# Mutating a minibinder against a Pseudonocardiaceae ester cyclase

Target ester cyclase: MSEENIELVRFVTEEGLNKGNLGFINDVFADDYEVHTAGLQLPKGPTAFKMAVEFWKRAFPDFTCGIQEMFAAGDLVGLRFRTTGTHTGPLMWMPPTHGTFVVEGVDLHRVRDGKVTESWISDDFPRILFELGIVEEPKPPVGAGGPPQGVAIPEAKAS

Starting minibinder: SAKEERIENFEKLGKIFSKKKGNKPLSRDEAIEALNQLATIYMYVYFGDVDSEEISEKIKEILKERIGDKDSDEISFDTFLDILREVLEVLEN

Predicted structure:
């Protein structure tokens, strides 16, 4: 059950996102599949996955979601990923920059009765725009009283 | 200022959009779609939160004030950028 759910999400990632194969979506996603992203509004159902893959592959034909770790807890599957791409196609109306990006994150998927029913996606679209140089990354706040909102606690960096 | 820098970044994106359209006037529907896309990305990039209904409502209000209630067939590039700036300023408050 948990192993089967992990393998389903792996299949979706490798065949759908990485290879662009979409022939399986009606067999794998629930009819009422719901995807949660921070910025995109997607329809319910398997079409949401198709639209997301087409969006990414249009701008980044070499788009690759590199699976780093997977785990299951009940009907939930977690996926830690490292996604890469080269901006050689149009991103919405923005022409190619030919830049590259690397984004890391975690997605969470609910699997029931052998189908993906719900997903929470860390798309980090802002990071992609910053790495491509399309949008300048905001500077940290300066001179604010108390700790600034949204300032990350620095981690020690390995060199 | 930080707000001015954010808005200037997105005015650059608006200019890129216009160049993609050949710097031709936009239909009302094209302008609404582009303004929604730019404002949505702006709120997501800088604030991590998107209220699609609020964005759409503000865009409709500003369009009504600047070019009337309906059926202007074309919006000049300069007018589009002025509207974009106003939309982003209003959304930030």
């Amino acid at each position: 059950m948990s192993e089967e759910n992990i393998e389903l999400v792996r299949f979706v990632t490798e065949e759908g996102l990485n290879k662009g194969n979409l022939g399986f979506i009606n067999d794998v996603f629930a009819d009422d599949y719901e995807v949660h992203t921070a910025g995109l509004q997607l329809p319910k159902g398997p079409t949401a996955f198709k639209m997301a893959v087409e969006f990414w592959k249009r701008a980044f034909p070499d788009f690759t979601c590199g699976i780093q770790e997977m785990f299951a807890a009940g009907d939930l599957v977690g996926l830690r990923f490292r996604t890469t791409g080269t901006h050689t196609g149009p991103l919405m109306w923005m022409p190619p920059t030919h830049g590259t990006f690397v984004v890391e994150g975690v997605d969470l998927h609910r699997v029931r009765d052998g189908k993906v029913t719900e997903s929470w996606i860390s798309d980090d679209f802002p990071r992609i725009l910053f790495e491509l140089g399309i949008v300048e990354e905001p500077k940290p706040p300066v001179g604010a009283g108390g700790p600034p909102q949204g300032v990350a606690i620095p981690e020690a960096k390995a060199s | 200022s930080a707000k001015e820098e954010r808005i200037e970044n997105f005015e650059k994106l608006g200019k890129i959009f216009s160049k993609k359209k050949g710097n031709k006037p936009l239909s009302r529907d094209e302008a609404i779609e582009a303004l929604n896309q730019l404002a949505t990305i702006y709120m997501y990039v800088y604030f991590g939160d998107v209220d699609s209904e609020e964005i759409s409502e503000k865009i409709k209000e500003i369009l009504k004030e600047r070019i009337g209630d309906k059926d202007s067939d074309e919006i000049s590039f300069d007018t589009f950028l002025d509207i974009l700036r106003e939309v982003l300023e209003v959304l930030e408050n």

All structures are computed, and each outcome comes from comparing predicted interfaces rather than from measurement.

## Trial 1: V45K/D78E

Given V45K/D78E, the variant is expected to bind less well than the starting design. Binder V45, on helix 2, packs against target P126 and F130, while D78 on helix 4 has no steady contact. The variant cannot be placed reliably on the target. Lysine plausibly suits this nonpolar patch poorly, though the two mutations are not separated.

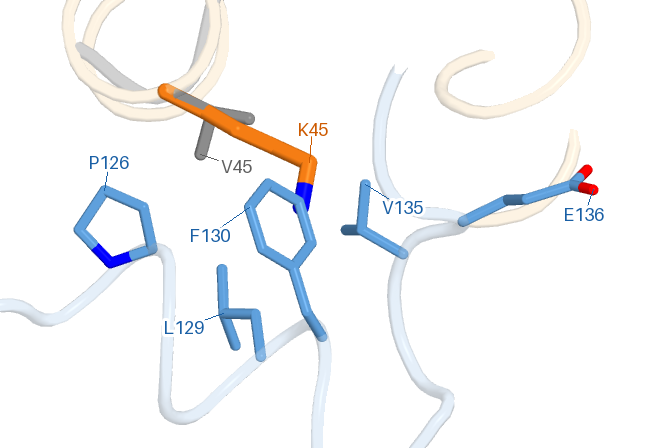
V45K laid onto the earlier pose near target P126 and F130, with the old side chain gray, the new one orange and target residues blue. Here and below, any dashes link polar atoms that lie close in one sampled model; the description keeps to bonds found in a majority of the models.

## Trial 2: L13M/I16V/Y44V

The L13M/I16V/Y44V variant shows poorer predicted binding. On binder helix 1, L13 touches target W93, I134 and V135, and I16 also meets W93. Binder Y44, on helix 2, lies against target A38, G39 and P126 and hydrogen-bonds to D123. Both valines offer less surface than the residues they replace, but with no dependable pose the cause stays open.

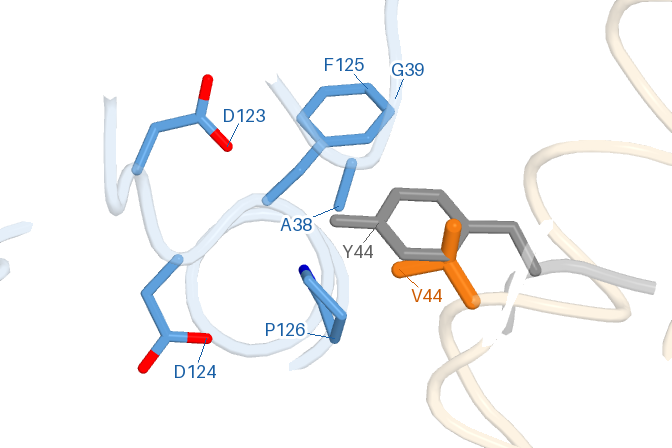
Y44V with target A38, G39, D123 and P126.

## Trial 3: L13F/V50L/S52Q

Set against the starting design, L13F/V50L/S52Q is computed to bind more weakly. Binder V50 lies in a loop without steady target contact, and S52 on helix 3 only grazes target Q41. L13 is the most involved of these positions, and a rigid ring may fit poorly there, although the variant's placement is too uncertain to show this.

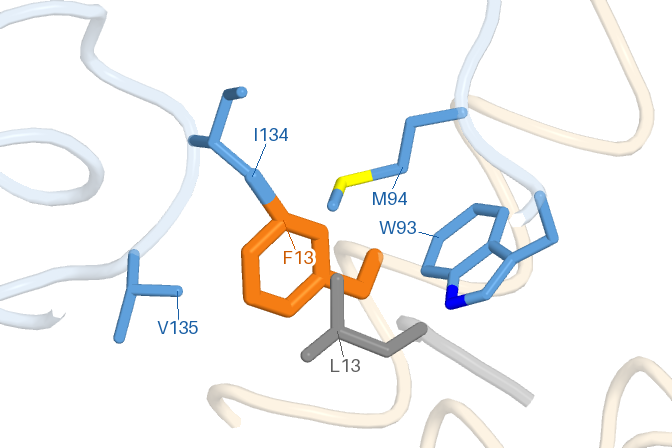
L13F with target W93, M94, I134 and V135.

## Trial 4: Q37E

With Q37E, the variant is expected to roughly equal the starting design, which is retained. Binder Q37, on helix 2, rests on target M92 and hydrogen-bonds to W93. Glutamate keeps the shape while adding a negative charge. No trustworthy pose emerges, so the tie says little about whether those contacts survive.

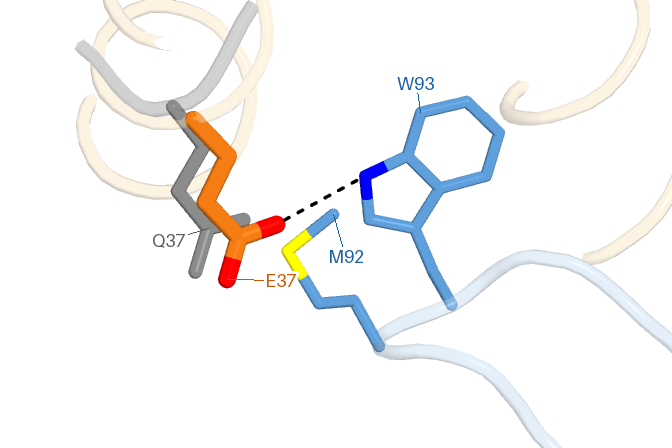
Q37E with target M92 and W93.

## Trial 5: E5Q/L38R/I41P

The E5Q/L38R/I41P variant shows weaker predicted binding. Binder E5, on helix 1, only brushes target K139. On helix 2, binder L38 packs against target W93 and I41 against M92. The new pose is unresolved, but there are two likely liabilities: arginine brings charge to a hydrophobic contact, and proline interrupts a helix's backbone hydrogen bonding.

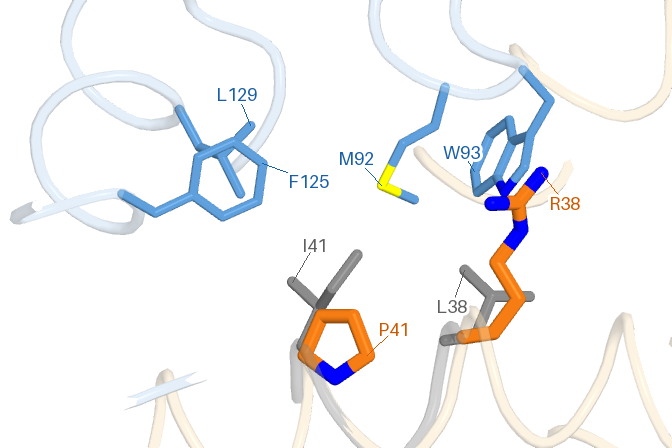
I41P and L38R laid onto the earlier pose near target M92, W93, F125 and L129.

## Trial 6: Y44D

Compared with the starting design, Y44D is predicted to be inferior in binding. Aspartate lacks the ring that covers target A38, G39 and P126, and it puts a negative charge where tyrosine hydrogen-bonds to target D123. Either could matter in this sequence background, but the variant has no reliable pose to confirm it.

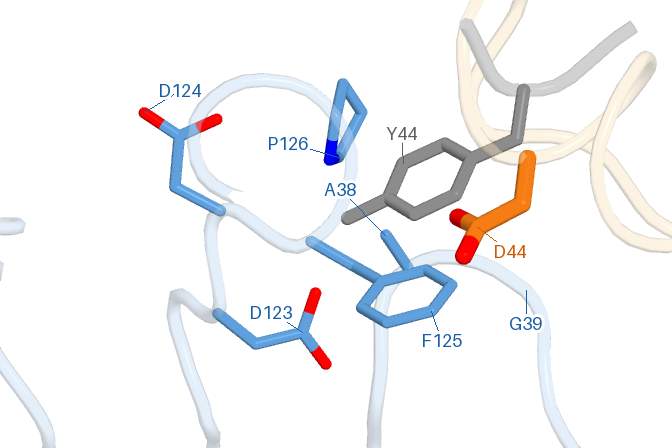
Y44D with target A38, G39, D123 and P126.

## Trial 7: N9Q/S52H

Given N9Q/S52H, the variant is expected to surpass the starting design in binding, and it becomes the best design so far. On binder helix 1, Q9 keeps asparagine's hydrogen bond to the backbone of target E136 and now also packs against that residue. Binder H52 rests on target Q41, which serine hardly reached. Both larger side chains add contact, so neither can take sole credit.

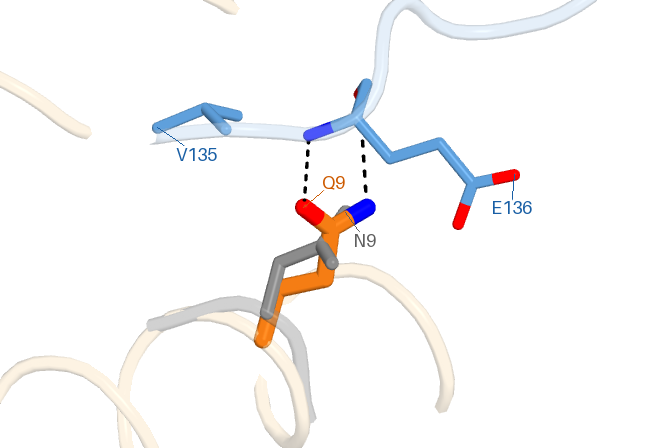
N9Q with target V135 and E136.

## Trial 8: K20S

The K20S variant shows better predicted binding and is carried forward. Binder position 20, on helix 1, touches target W93 only lightly as either lysine or serine, so the contacts do not explain the gain. Removing a long, charged side chain from beside the tryptophan may help.

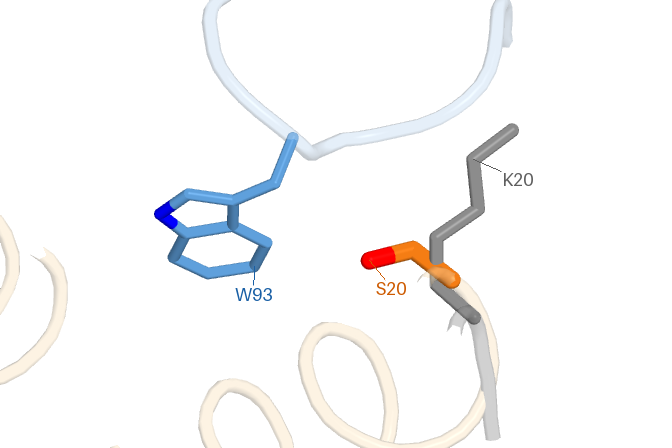
K20S with target W93.

## Trial 9: Q9R/H52D

Set against the best design so far, Q9R/H52D is computed to bind far more weakly. Binder Q9 and H52, which engage target E136 and Q41, both become charged, and the pose is no longer dependable. Arginine might seem a natural partner for E136, but the existing hydrogen bond goes to its backbone rather than its acidic group.

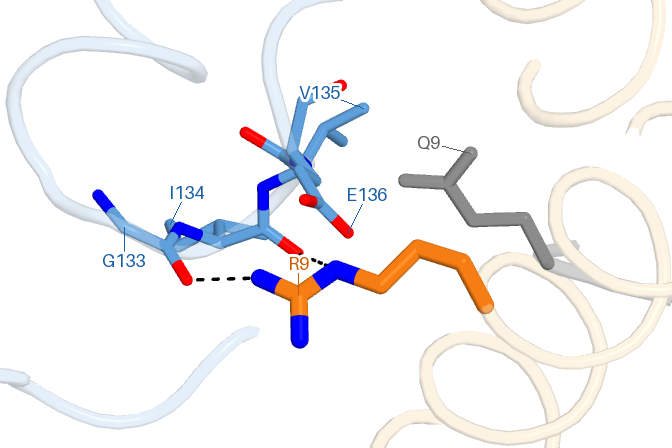
Q9R with target V135 and E136.

## Trial 10: Q9A/H52N

With Q9A/H52N, the variant is expected to fall far short of the best design so far. Alanine at binder position 9 has no side-chain hydrogen bond to offer target E136, and asparagine at 52 presents less surface to target Q41. Placement is again uncertain. The result suggests that at least one of these positions matters greatly.

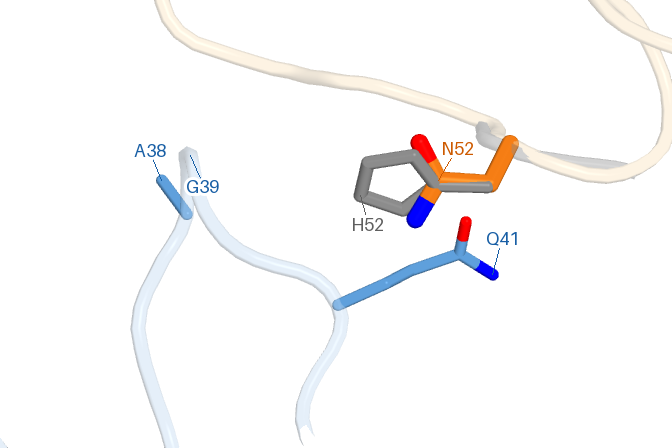
H52N laid onto the earlier pose near target A38, G39 and Q41.

## Trial 11: L38I/Y44D/E57R

The L38I/Y44D/E57R variant shows improved predicted binding and becomes the best design so far. Binder I38 keeps leucine's contact with target W93, and position 57 on helix 3 has no steady contact before or after. Binder D44 retains target P126 but gives up tyrosine's contacts with A38, G39, F125 and D123, while binder V45 gains target P138.

These contacts do not readily explain the improvement. Y44D alone was unfavorable in the starting design, so either its effect depends on context or the accompanying mutations outweigh it.

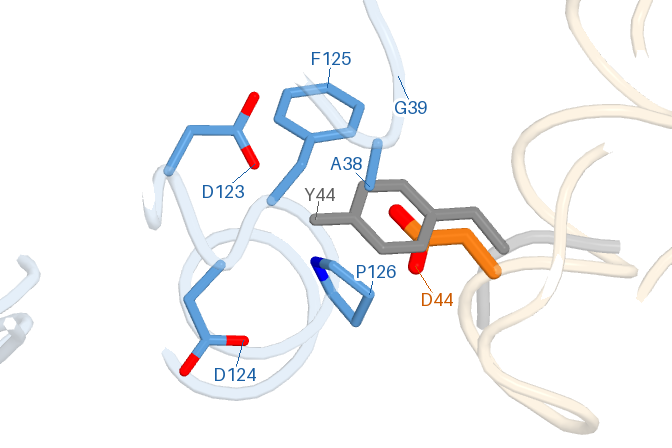
Y44D with target A38, G39, D123, F125 and P126.

## Trial 12: F17L

Compared with the best design so far, F17L is predicted to bind far less well. Leucine at this helix 1 position still touches target W93, but its neighbors rearrange. Binder L13 trades packing on W93 for a backbone hydrogen bond, binder Q37 trades its hydrogen bond to W93 for packing, and binder V45 loses target P138. The phenylalanine ring appears to seat the tryptophan in a way leucine cannot.

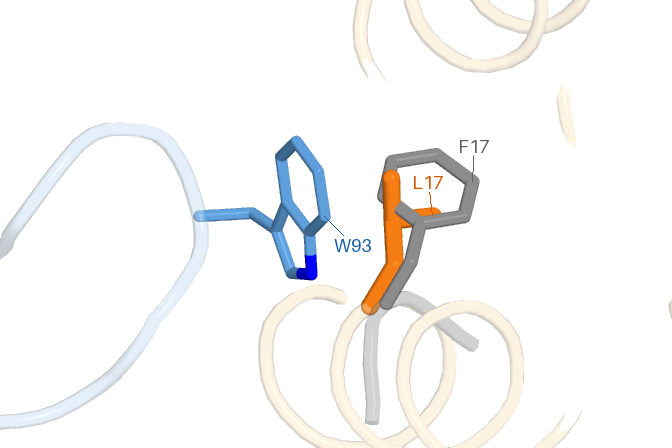
F17L with target W93.

## Trial 13: F17M/H52T

Given F17M/H52T, the variant is expected to bind much more weakly than the best design so far. Binder M17 still reaches target W93, though without an aromatic face. Binder T52 hydrogen-bonds to target Q41, replacing histidine's packing on G39 and Q41. Losing F17 could account for the drop, as in trial 12, but threonine may contribute.

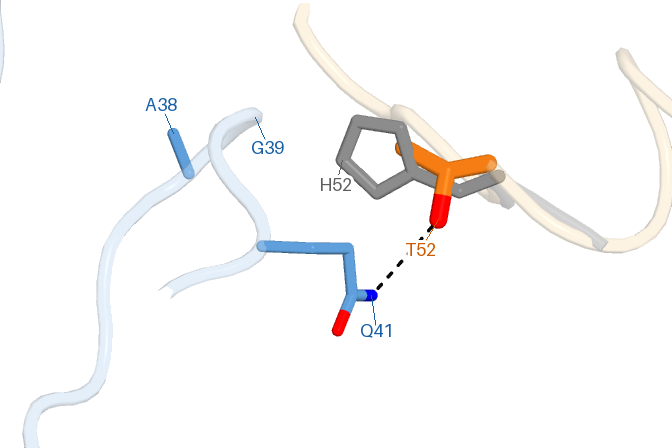
H52T with target A38, G39 and Q41.

## Trial 14: Q9N/F17W/Q37T

The Q9N/F17W/Q37T variant shows much poorer predicted binding. Binder N9 keeps its contacts with target E136 but no longer reaches V135. Binder W17 packs against target W93, and T37 touches M92 and W93 without glutamine's hydrogen bond. Added contacts from binder L13 to target V135 and binder I41 to target L129 do not compensate. The larger ring may fit poorly, but its effect is not isolated.

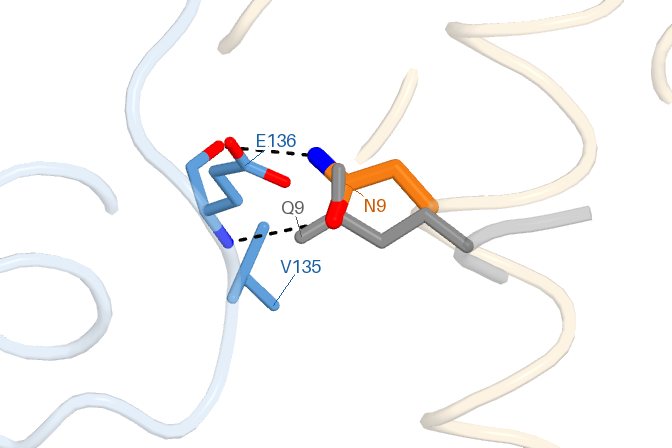
Q9N with target V135 and E136.

## Trial 15: Q37E

Set against the best design so far, Q37E is computed to bind about equally well and is not adopted. This time the contacts are resolved: binder E37 packs on target M92 and hydrogen-bonds to W93, just as glutamine does. Either side chain can accept a hydrogen bond from the tryptophan ring's NH, which may explain the tie.

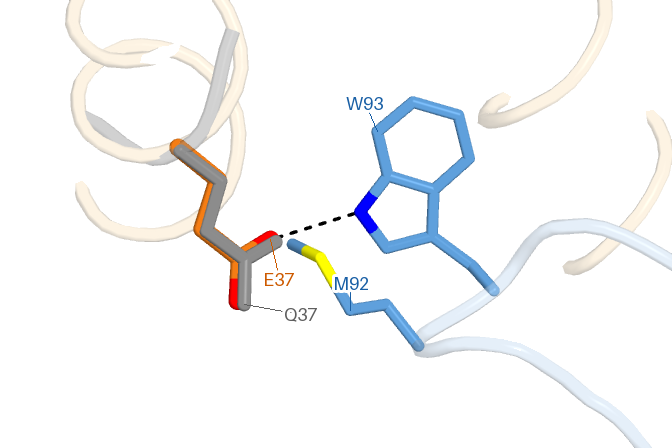
Q37E with target M92 and W93.

## Trial 16: F10M/A34G/E89D

With F10M/A34G/E89D, the variant is expected to outdo the best design so far, and it takes its place. On binder helix 1, M10 only skims target V135, where phenylalanine packed, and Q9 also loses V135. Binder positions 34 (helix 2) and 89 (helix 4) make no steady target contact in either form. Meanwhile, binder Q37 gains packing on target W93 and binder I41 on target L129. The benefit may therefore be indirect, through a resettling of helix 2, and no single mutation can be credited.

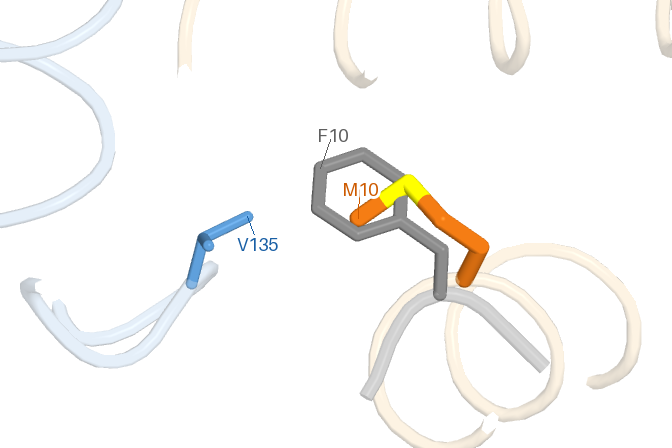
F10M with target V135.

## Trial 17: L13F/E33Q/T40L

The L13F/E33Q/T40L variant shows far weaker predicted binding. Binder F13 extends from target W93 to M94, I134 and V135, but binder I16 loses M94. On helix 2, Q33 and L40 give up faint contacts with target W93 and A38/G39, respectively. The ring may crowd its neighbors, consistent with trial 3, though neither trial isolates it. Touching more residues need not mean a better fit.

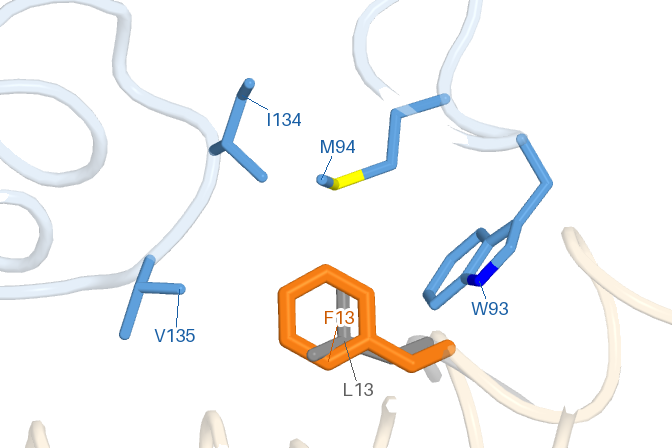
L13F with target W93, M94, I134 and V135.

## Trial 18: E33D/Q37M/D44P

Compared with the best design so far, E33D/Q37M/D44P is predicted to be far inferior in binding. Binder D33 loses a faint contact with target W93, M37 keeps its packing on M92 and W93 but lacks the hydrogen bond, and P44 only grazes target P126. Elsewhere, binder I16 shifts from target M94 to P95 and binder S20 leaves W93, while binder I41 and the L13 backbone gain contacts with W93. The missing hydrogen bond and a proline within helix 2 are both plausible causes.

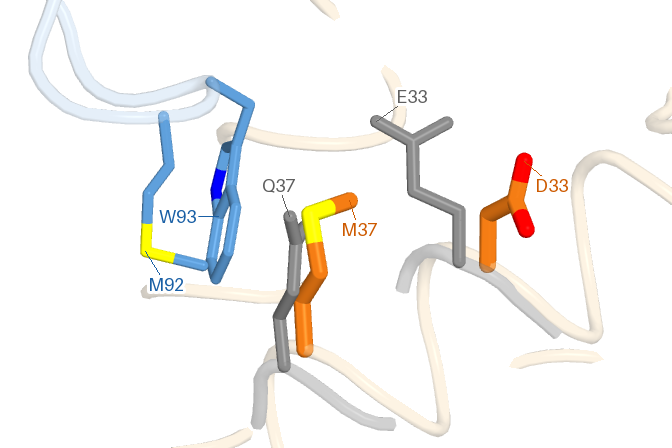
Q37M and E33D with target M92 and W93.

## The final design

The best design overall comes from trial 16 and carries N9Q/F10M/K20S/A34G/L38I/Y44D/S52H/E57R/E89D. It is predicted to bind far better than the starting design, with a confidently modelled interface.

Final minibinder: SAKEERIEQMEKLGKIFSKSKGNKPLSRDEAIEGLNQIATIYMDVYFGDVDHEEISRKIKEILKERIGDKDSDEISFDTFLDILREVLDVLEN

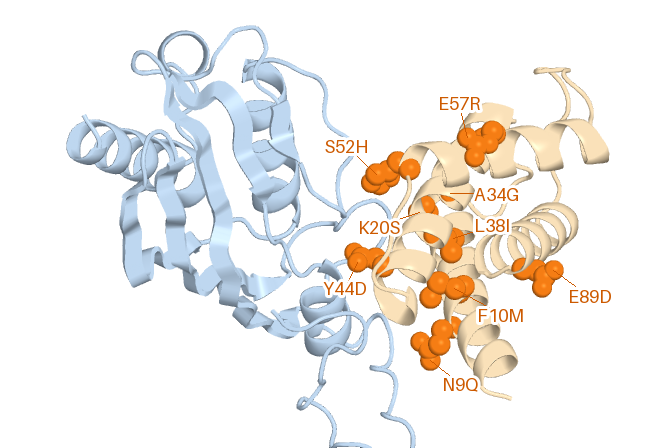
The whole final complex, with the target pale blue, the binder pale orange and side chains that differ from the start as orange spheres.

## What this target wants from a binder

The predictions favor a mostly hydrophobic cradle around target W93, formed by binder L13, I16, F17, S20, Q37 and I38. Phenylalanine at 17 has the clearest support, and a small serine is preferred to lysine at 20. Position 37 appears to want a long hydrogen-bond acceptor, either glutamine or glutamate.

Beside this cradle, nonpolar binder side chains cover the target's helix and nearby loop: I41 meets F125 and L129, V45 meets P126, F130 and P138, and Y46 meets P138. Binder D44 also touches target P126, though aspartate has no demonstrated advantage of its own. At the edges, the predictions favor binder Q9, hydrogen-bonded to the backbone of target E136, together with binder H52, which packs on target Q41 and hydrogen-bonds to the backbone of target A38.

The predictions disfavor replacing binder F17 or exchanging the Q9/H52 pair. They also argue against phenylalanine at binder position 13, positive charges at 38 or 45, and proline in helix 2, although each of these was tried only alongside other mutations.